Client: What is the target, and where does the binder sit on it?

Consultant: It is phenolic acid decarboxylase, an enzyme that removes carbon dioxide from phenolic acids. The site is made of loops, short helical stretches and a few strand residues. All structures and outcomes here, whether gains, losses or ties, are computed rather than measured.

Client: The target sequence is: MENFIGSHMIYTYENGWEYEIYIKNDHTIDYRIHSGMVAGRWVRDQEVNIVKLTEGVYKVSWTEPTGTDVSLNFMPNEKRMHGIIFFPKWVHEHPEITVCYQNDHIDLMEESREKYETYPKYVVPEFAEITFLKNEGVDNEEVISKAPYEGMTDDIRAGRL

The starting design, a 63-residue minibinder, is: GAEQEARDILREARYYLNWLRRNVDLNSPVAQEAERIQLAAKRRRYEDALRRAREERRRGGRR

The two are predicted to dock like this:
């Protein structure tokens, strides 16, 4: 796990959608979504499971308050990742409920999970390219500290953030 | 500082409203309730940031 903990990454899907993750420590991530269907969503202090599968391959997995399950495999030396997201039916149908700073709205996420249908889940498996990678150290609260804005990924790549 | 934080919150609210216009039926009761709840939380954060910005100006403006 040397050098993986503390990784700040942007991974870009083939359709150009950009997602950002910070591996804050060995059990916590922060993430921020810059484009795509749920652009504007950001989360801090998401508890995760992290496993080194083999040399250069790291698996990060978690369950969200919405009931969404996520498993990501990062290959930083290859600049590649593969992710699979299992969206509850309601998250796919009403993404507007989830496009927020979720930490301020945990009650809304949990209430929505109880109110709306989870099954059948909408499952999205995709490869993406790691298009930004920098180690920002462990437990750095400055890395993902605000909501996404238009042009933020350019600012991140340029070191302006 | 707290003044920049307030500006960031306004930008966040504008981003969210633009996202809603592009992606959802604004006549939907689900969308209206989500908007109400989320904008109320953003308003609370904004007011807190403005309060802190005023305190920062008081501490720095004394001379």
């Amino acid at each position: 796990m040397e050098n993986f903990i503390g990784s700040h990454m942007i991974y870009t899907y083939e359709n150009g959608w950009e997602y950002e993750i910070y591996i804050k420590n060995d059990h916590t991530i922060d993430y921020r979504i810059h484009s795509g269907m749920v652009a504007g969503r950001w989360v801090r202090d998401q508890e995760v499971n992290i496993v080194k599968l083999t040399e250069g391959v790291y698996k990060v997995s978690w369950t969200e308050p919405t009931g969404t399950d996520v498993s990501l495999n990062f290959m930083p030396n290859e600049k590649r990742m593969h992710g699979i997201i299992f969206f509850p039916k309601w998250v796919h149908e009403h993404p507007e409920i989830t496009v927020c700073y979720q930490n301020d709205h945990i009650d809304l996420m949990e209430e929505s999970r109880e109110k709306y249908e989870t099954y059948p889940k909408y499952v999205v498996p995709e490869f993406a390219e790691i298009t930004f990678l920098k180690n920002e150290g462990v437990d750095n609260e400055e890395v993902i500290s605000k909501a996404p804005y238009e042009g933020m990924t350019d600012d991140i790549r340029a070191g302006r953030l | 500082g707290a003044e920049q934080e307030a500006r960031d919150i306004l930008r966040e609210a504008r981003y969210y409203l633009n996202w809603l216009r592009r992606n959802v039926d604004l006549n939907s009761p689900v969308a209206q309730e989500a908007e109400r709840i989320q904008l109320a939380a953003k308003r609370r954060r904004y007011e807190d940031a403005l309060r802190r910005a005023r305190e920062e100006r008081r501490r720095g403006g004394r001379r």

The first trial is E12L, in the binder's first helix. What does it do?

Consultant: E12 rests against the target's A147. The mutant is a poorer predicted binder and cannot be placed reliably on the target. Leucine keeps some bulk but loses the carboxylate, so this spot may need a polar tip.

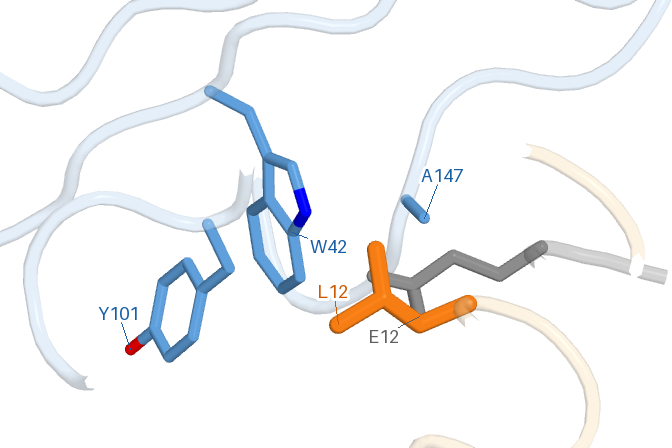
E12L beside target W42, Y101 and A147, with the old side chain gray, the new one orange and target residues blue, as in all the close-ups. Throughout, dashed lines are the polar contacts of just the one model drawn; the description keeps to bonds found in a majority of the models.

Client: What about Q38Y, in the second helix?

Consultant: Q38 hydrogen-bonds to the target backbone at E96 and I97 and touches C100. Tyrosine comes out behind in the prediction, with an uncertain binding position. A rigid ring probably cannot reproduce the amide's bonds so close to the backbone.

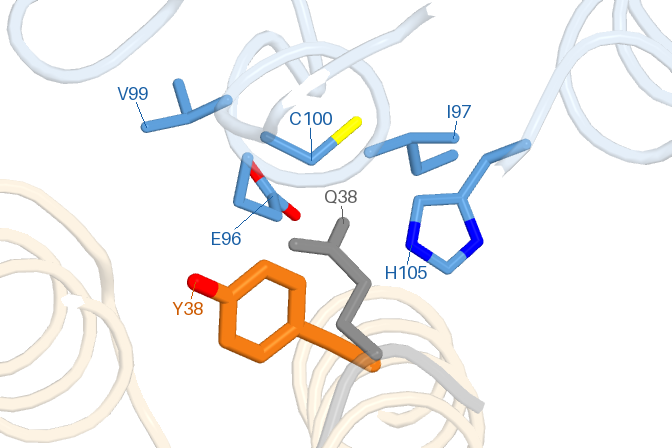
Q38Y with target E96, I97, V99, C100 and H105.

Client: And D8E, in the first helix?

Consultant: D8 forms a salt bridge with the target's K146. The mutation gives a poorer predicted binder, with no dependable placement. The charge is unchanged, so the extra length and flexibility may be the cost.

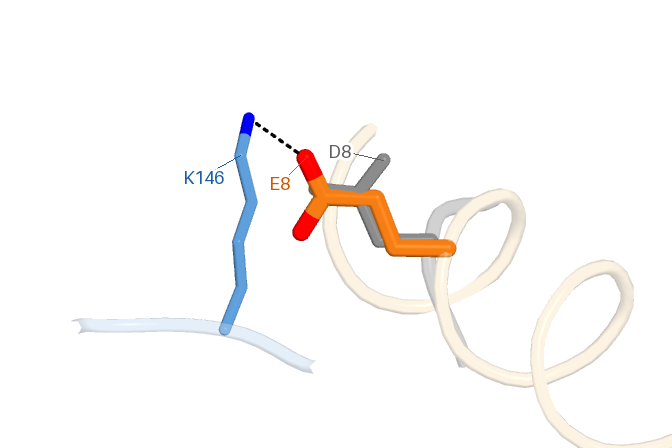
D8E next to target K146.

Client: How does Y15F fare?

Consultant: Y15, also in the first helix, lies over the target's A39, G40 and Y149. This variant comes out ahead in the prediction and becomes the current lead. F15 keeps A39 and G40, though not Y149. Elsewhere, binder Y16 gains a hydrogen bond to the backbone of target E96, and binder R45 a salt bridge with target D104. The ring seems to be what suits this patch, while the hydroxyl may be costly to bury.

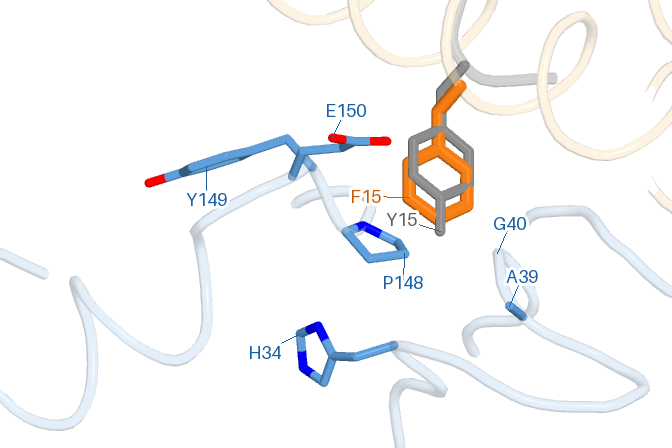
Y15F among target H34, A39, G40, P148, Y149 and E150.

Client: What happens with F15K and Y16I together?

Consultant: F15 covers the target's A39 and G40, while Y16 leans on V99 and bonds to the E96 backbone. The pair is a far poorer predicted binder, and its position on the target is unresolved. Losing two rings and putting a charge on a nonpolar patch could both hurt, but their effects cannot be separated.

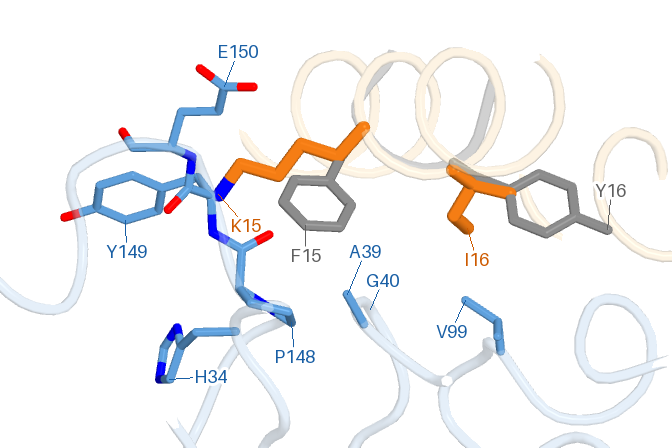
F15K and Y16I overlaid on the earlier design's pose, with target H34, A39, G40, V99, P148, Y149 and E150.

Client: Back at position 38, what does Q38N do?

Consultant: The glutamine still bonds to the backbone of target E96 and I97 and contacts C100. Asparagine makes a better predicted binder, so it joins F15 in the current lead. N38 bonds to the backbone of target V99 instead, while the Y16 hydrogen bond and R45 salt bridge disappear. A shorter amide may fit more comfortably here while still satisfying a backbone group.

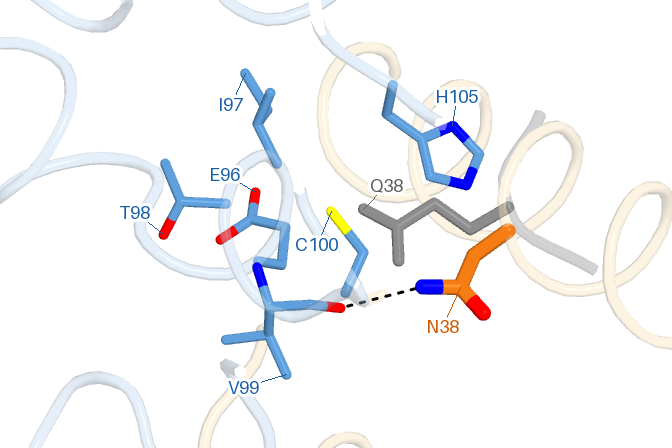
Q38N with target E96, I97, T98, V99, C100 and H105.

Client: And R11A combined with A41G?

Consultant: R11, in the first helix, lies against the target's Y149, close to the like charge of K146. A41, in the second, only grazes target H105. The double mutant falls far behind in the prediction and has no trustworthy placement. This trial alone cannot say which mutation is responsible.

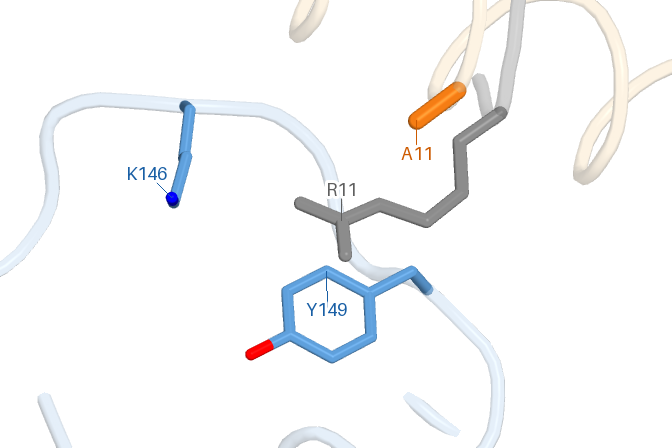
The R11A half of the pair, with target K146 and Y149.

Client: What does A41G do by itself?

Consultant: It removes the methyl group that brushes the target's H105. That alone yields a far poorer predicted binder, again without a clear position. So light a contact hardly explains the loss. More likely, glycine's flexible backbone weakens the second helix.

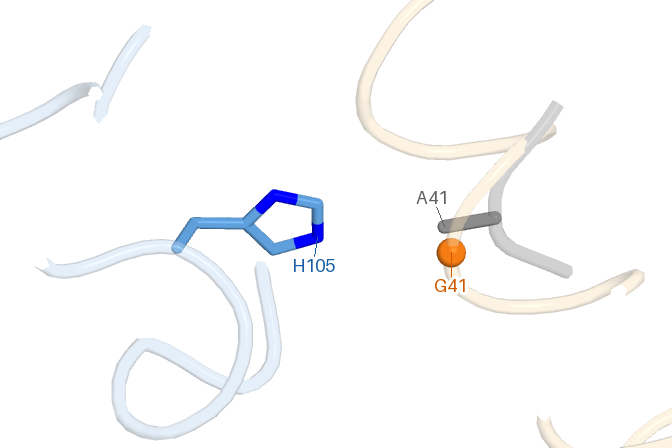
A41G near target H105.

Client: How about R14E, in the first helix?

Consultant: R14 has no lasting contact with the target. Reversing its charge puts the design far behind in the prediction. E14 has no lasting contact either, so the contacts do not explain this. Altered charge balance, within the binder or toward the target, is one possibility.

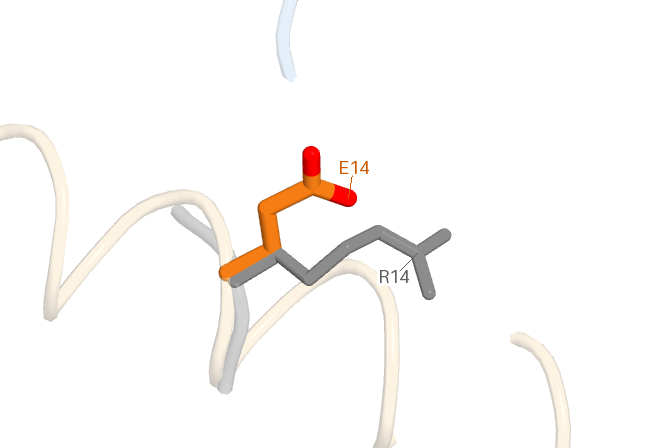
R14E, with no target residue near enough to be drawn.

Client: And R11A on its own?

Consultant: Here only the arginine beside the target's Y149 and K146 is removed. The result is a far poorer predicted binder whose placement is uncertain. Any relief of repulsion from K146 is apparently not enough in this sequence.

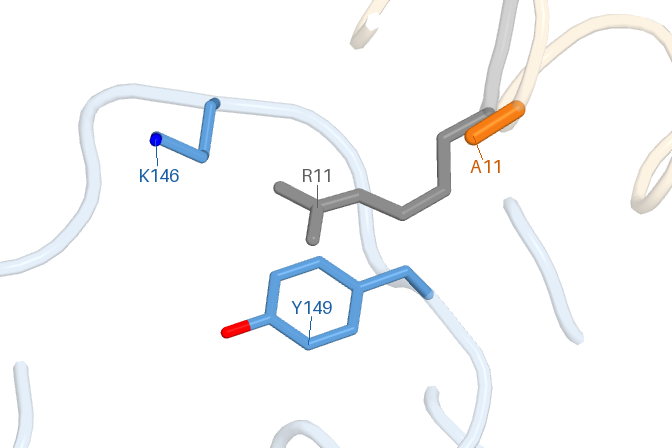
R11A overlaid on the earlier design's pose, with target K146 and Y149.

Client: What if R11A is paired with K42M?

Consultant: R11 has those same neighbors, and the binder's K42, in the second helix, makes no consistent target contact. Together the mutations come out ahead in the prediction, and both enter the current lead. Neither A11 nor M42 holds a contact, but three others appear: binder D8 nestles against target K146, E12 hydrogen-bonds to target W42, and N38 touches target C100.

Since R11A alone does badly, K42M makes the difference in this pairing, though its effect alone is unknown. It may act indirectly, through the binder's fold or charge.

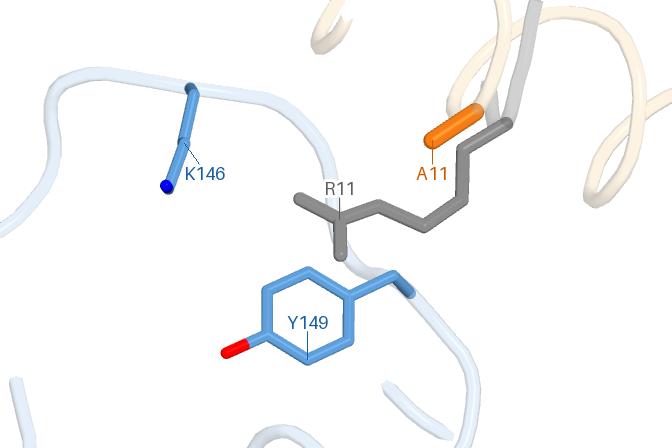
R11A from the pair with K42M, beside target K146 and Y149.

Client: What does N38F do?

Consultant: N38 bonds to the target backbone at V99 and touches C100. With phenylalanine, the design is a poorer predicted binder. The ring reaches target I97, C100, H105 and L108 but cannot make the hydrogen bond. The binder also loses the contacts of E12 with W42, A34 with I97 and R45 with D104, the last of which comes and goes between models. As with tyrosine, a large ring here may push the rest of the interface out of register.

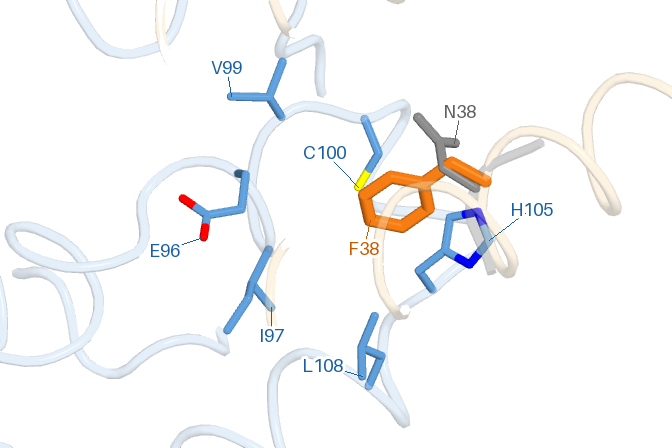
N38F with target E96, I97, V99, C100, H105 and L108.

Client: And E12K?

Consultant: E12 now hydrogen-bonds to the target's W42 and rests against A147. Lysine comes out far behind in the prediction, leaving the binding position unsettled. It cannot accept a hydrogen bond from tryptophan, and it brings positive charge near target K146. Taken with the leucine result, this suggests that the carboxylate matters.

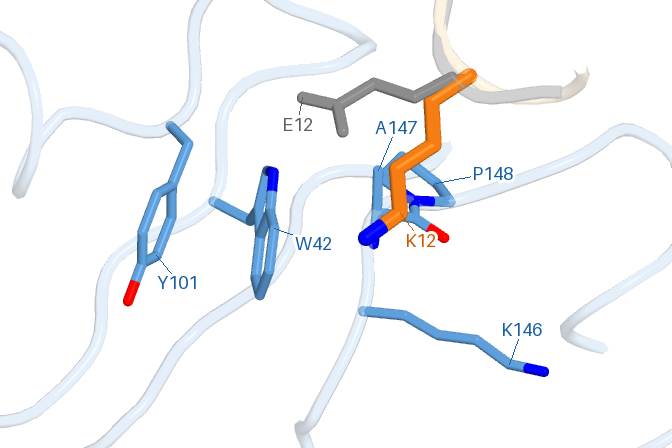
E12K overlaid on the earlier design's pose, with target W42, Y101, K146, A147 and P148.

Client: How does Y16F turn out?

Consultant: Y16 leans on the target's V99, with no hydrogen bond in the current lead. The mutant is a better predicted binder and takes over as the current lead. F16 keeps V99, while binder E12 gains packing against target W42, and binder W19 against target P95. Contacts of A31 with E96 and N38 with C100 drop away. A plain ring plausibly suits the valine better than one carrying an unpaired hydroxyl.

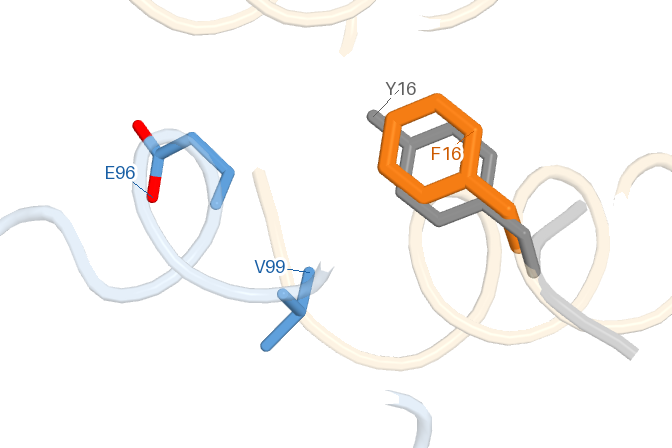
Y16F with target E96 and V99.

Client: Then what about F16G?

Consultant: F16 supplies the ring against the target's V99. Glycine leaves the design far behind in the prediction, with no reliable placement. It probably costs twice, by removing the nonpolar contact and loosening the first helix.

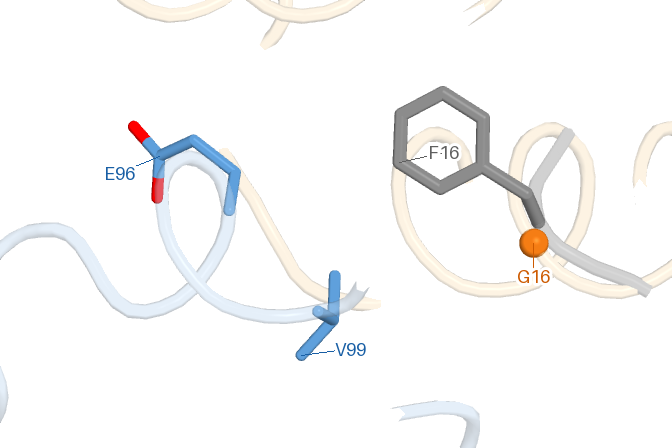
F16G overlaid on the earlier design's pose, with target E96 and V99.

Client: And I37N, in the second helix?

Consultant: I37 touches the target's L108. The variant comes out about level in the prediction, so the current lead stays. N37 still touches L108, and binder N38 regains target C100. This contact seems to tolerate a polar side chain of similar size.

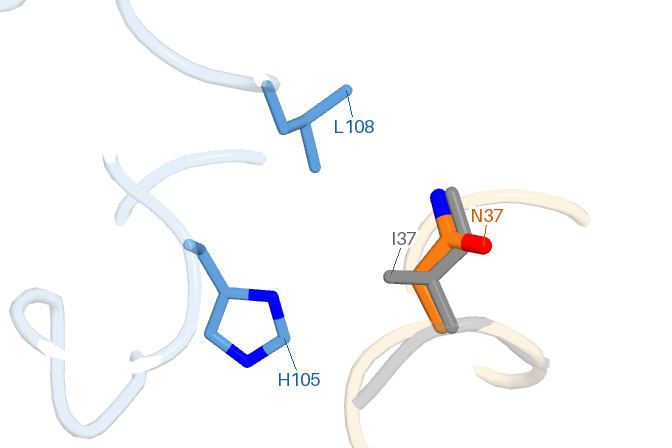
I37N with target H105 and L108.

Client: Which design is best overall?

Consultant: The one carrying R11A, Y15F, Y16F, Q38N and K42M. It is a far better predicted binder than the start, and its interface is modelled with confidence.

Its sequence is: GAEQEARDILAEARFFLNWLRRNVDLNSPVAQEAERINLAAMRRRYEDALRRAREERRRGGRR

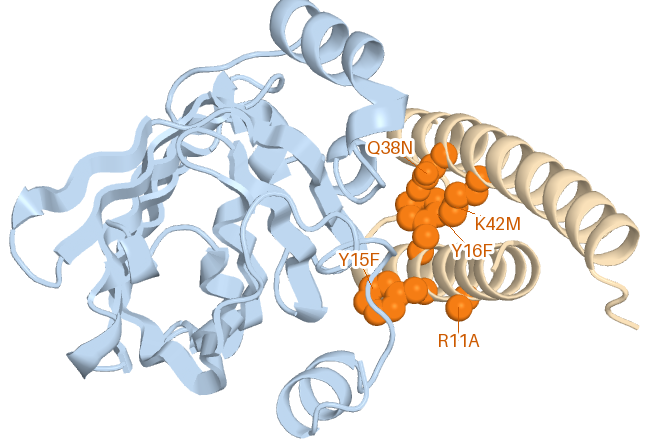
The whole final complex, with the target pale blue, the binder pale orange and side chains that differ from the start as orange spheres.

Client: So what does this target want from a binder?

Consultant: The predictions favor an aromatic face on the first helix. In the final model, binder F15 covers target A39, G40, P148 and Y149, and F16 meets V99, with phenylalanine preferred to tyrosine at both. Binder W19, never varied, contacts A39, P95, E96 and V99 and bonds to the M37 backbone. Beside these rings they favor two acids: the short D8 for target K146, and E12 for target W42 and A147.

Further along, binder V24, V30 and A34 offer small nonpolar side chains to the target's H94, E96 and I97, and R45 pairs with D104, though none of these is varied either. Position 37 accepts isoleucine or asparagine against target L108. Position 38 does best with a short amide, even though it has no steady contact in the final model.

The predictions argue against rings at 38, leucine or lysine at 12, glutamate at 8 or 14, glycine at 16 or 41, and the F15K and Y16I pair. They favor alanine at 11 only in company with M42, so residues that never settle against the target also deserve attention.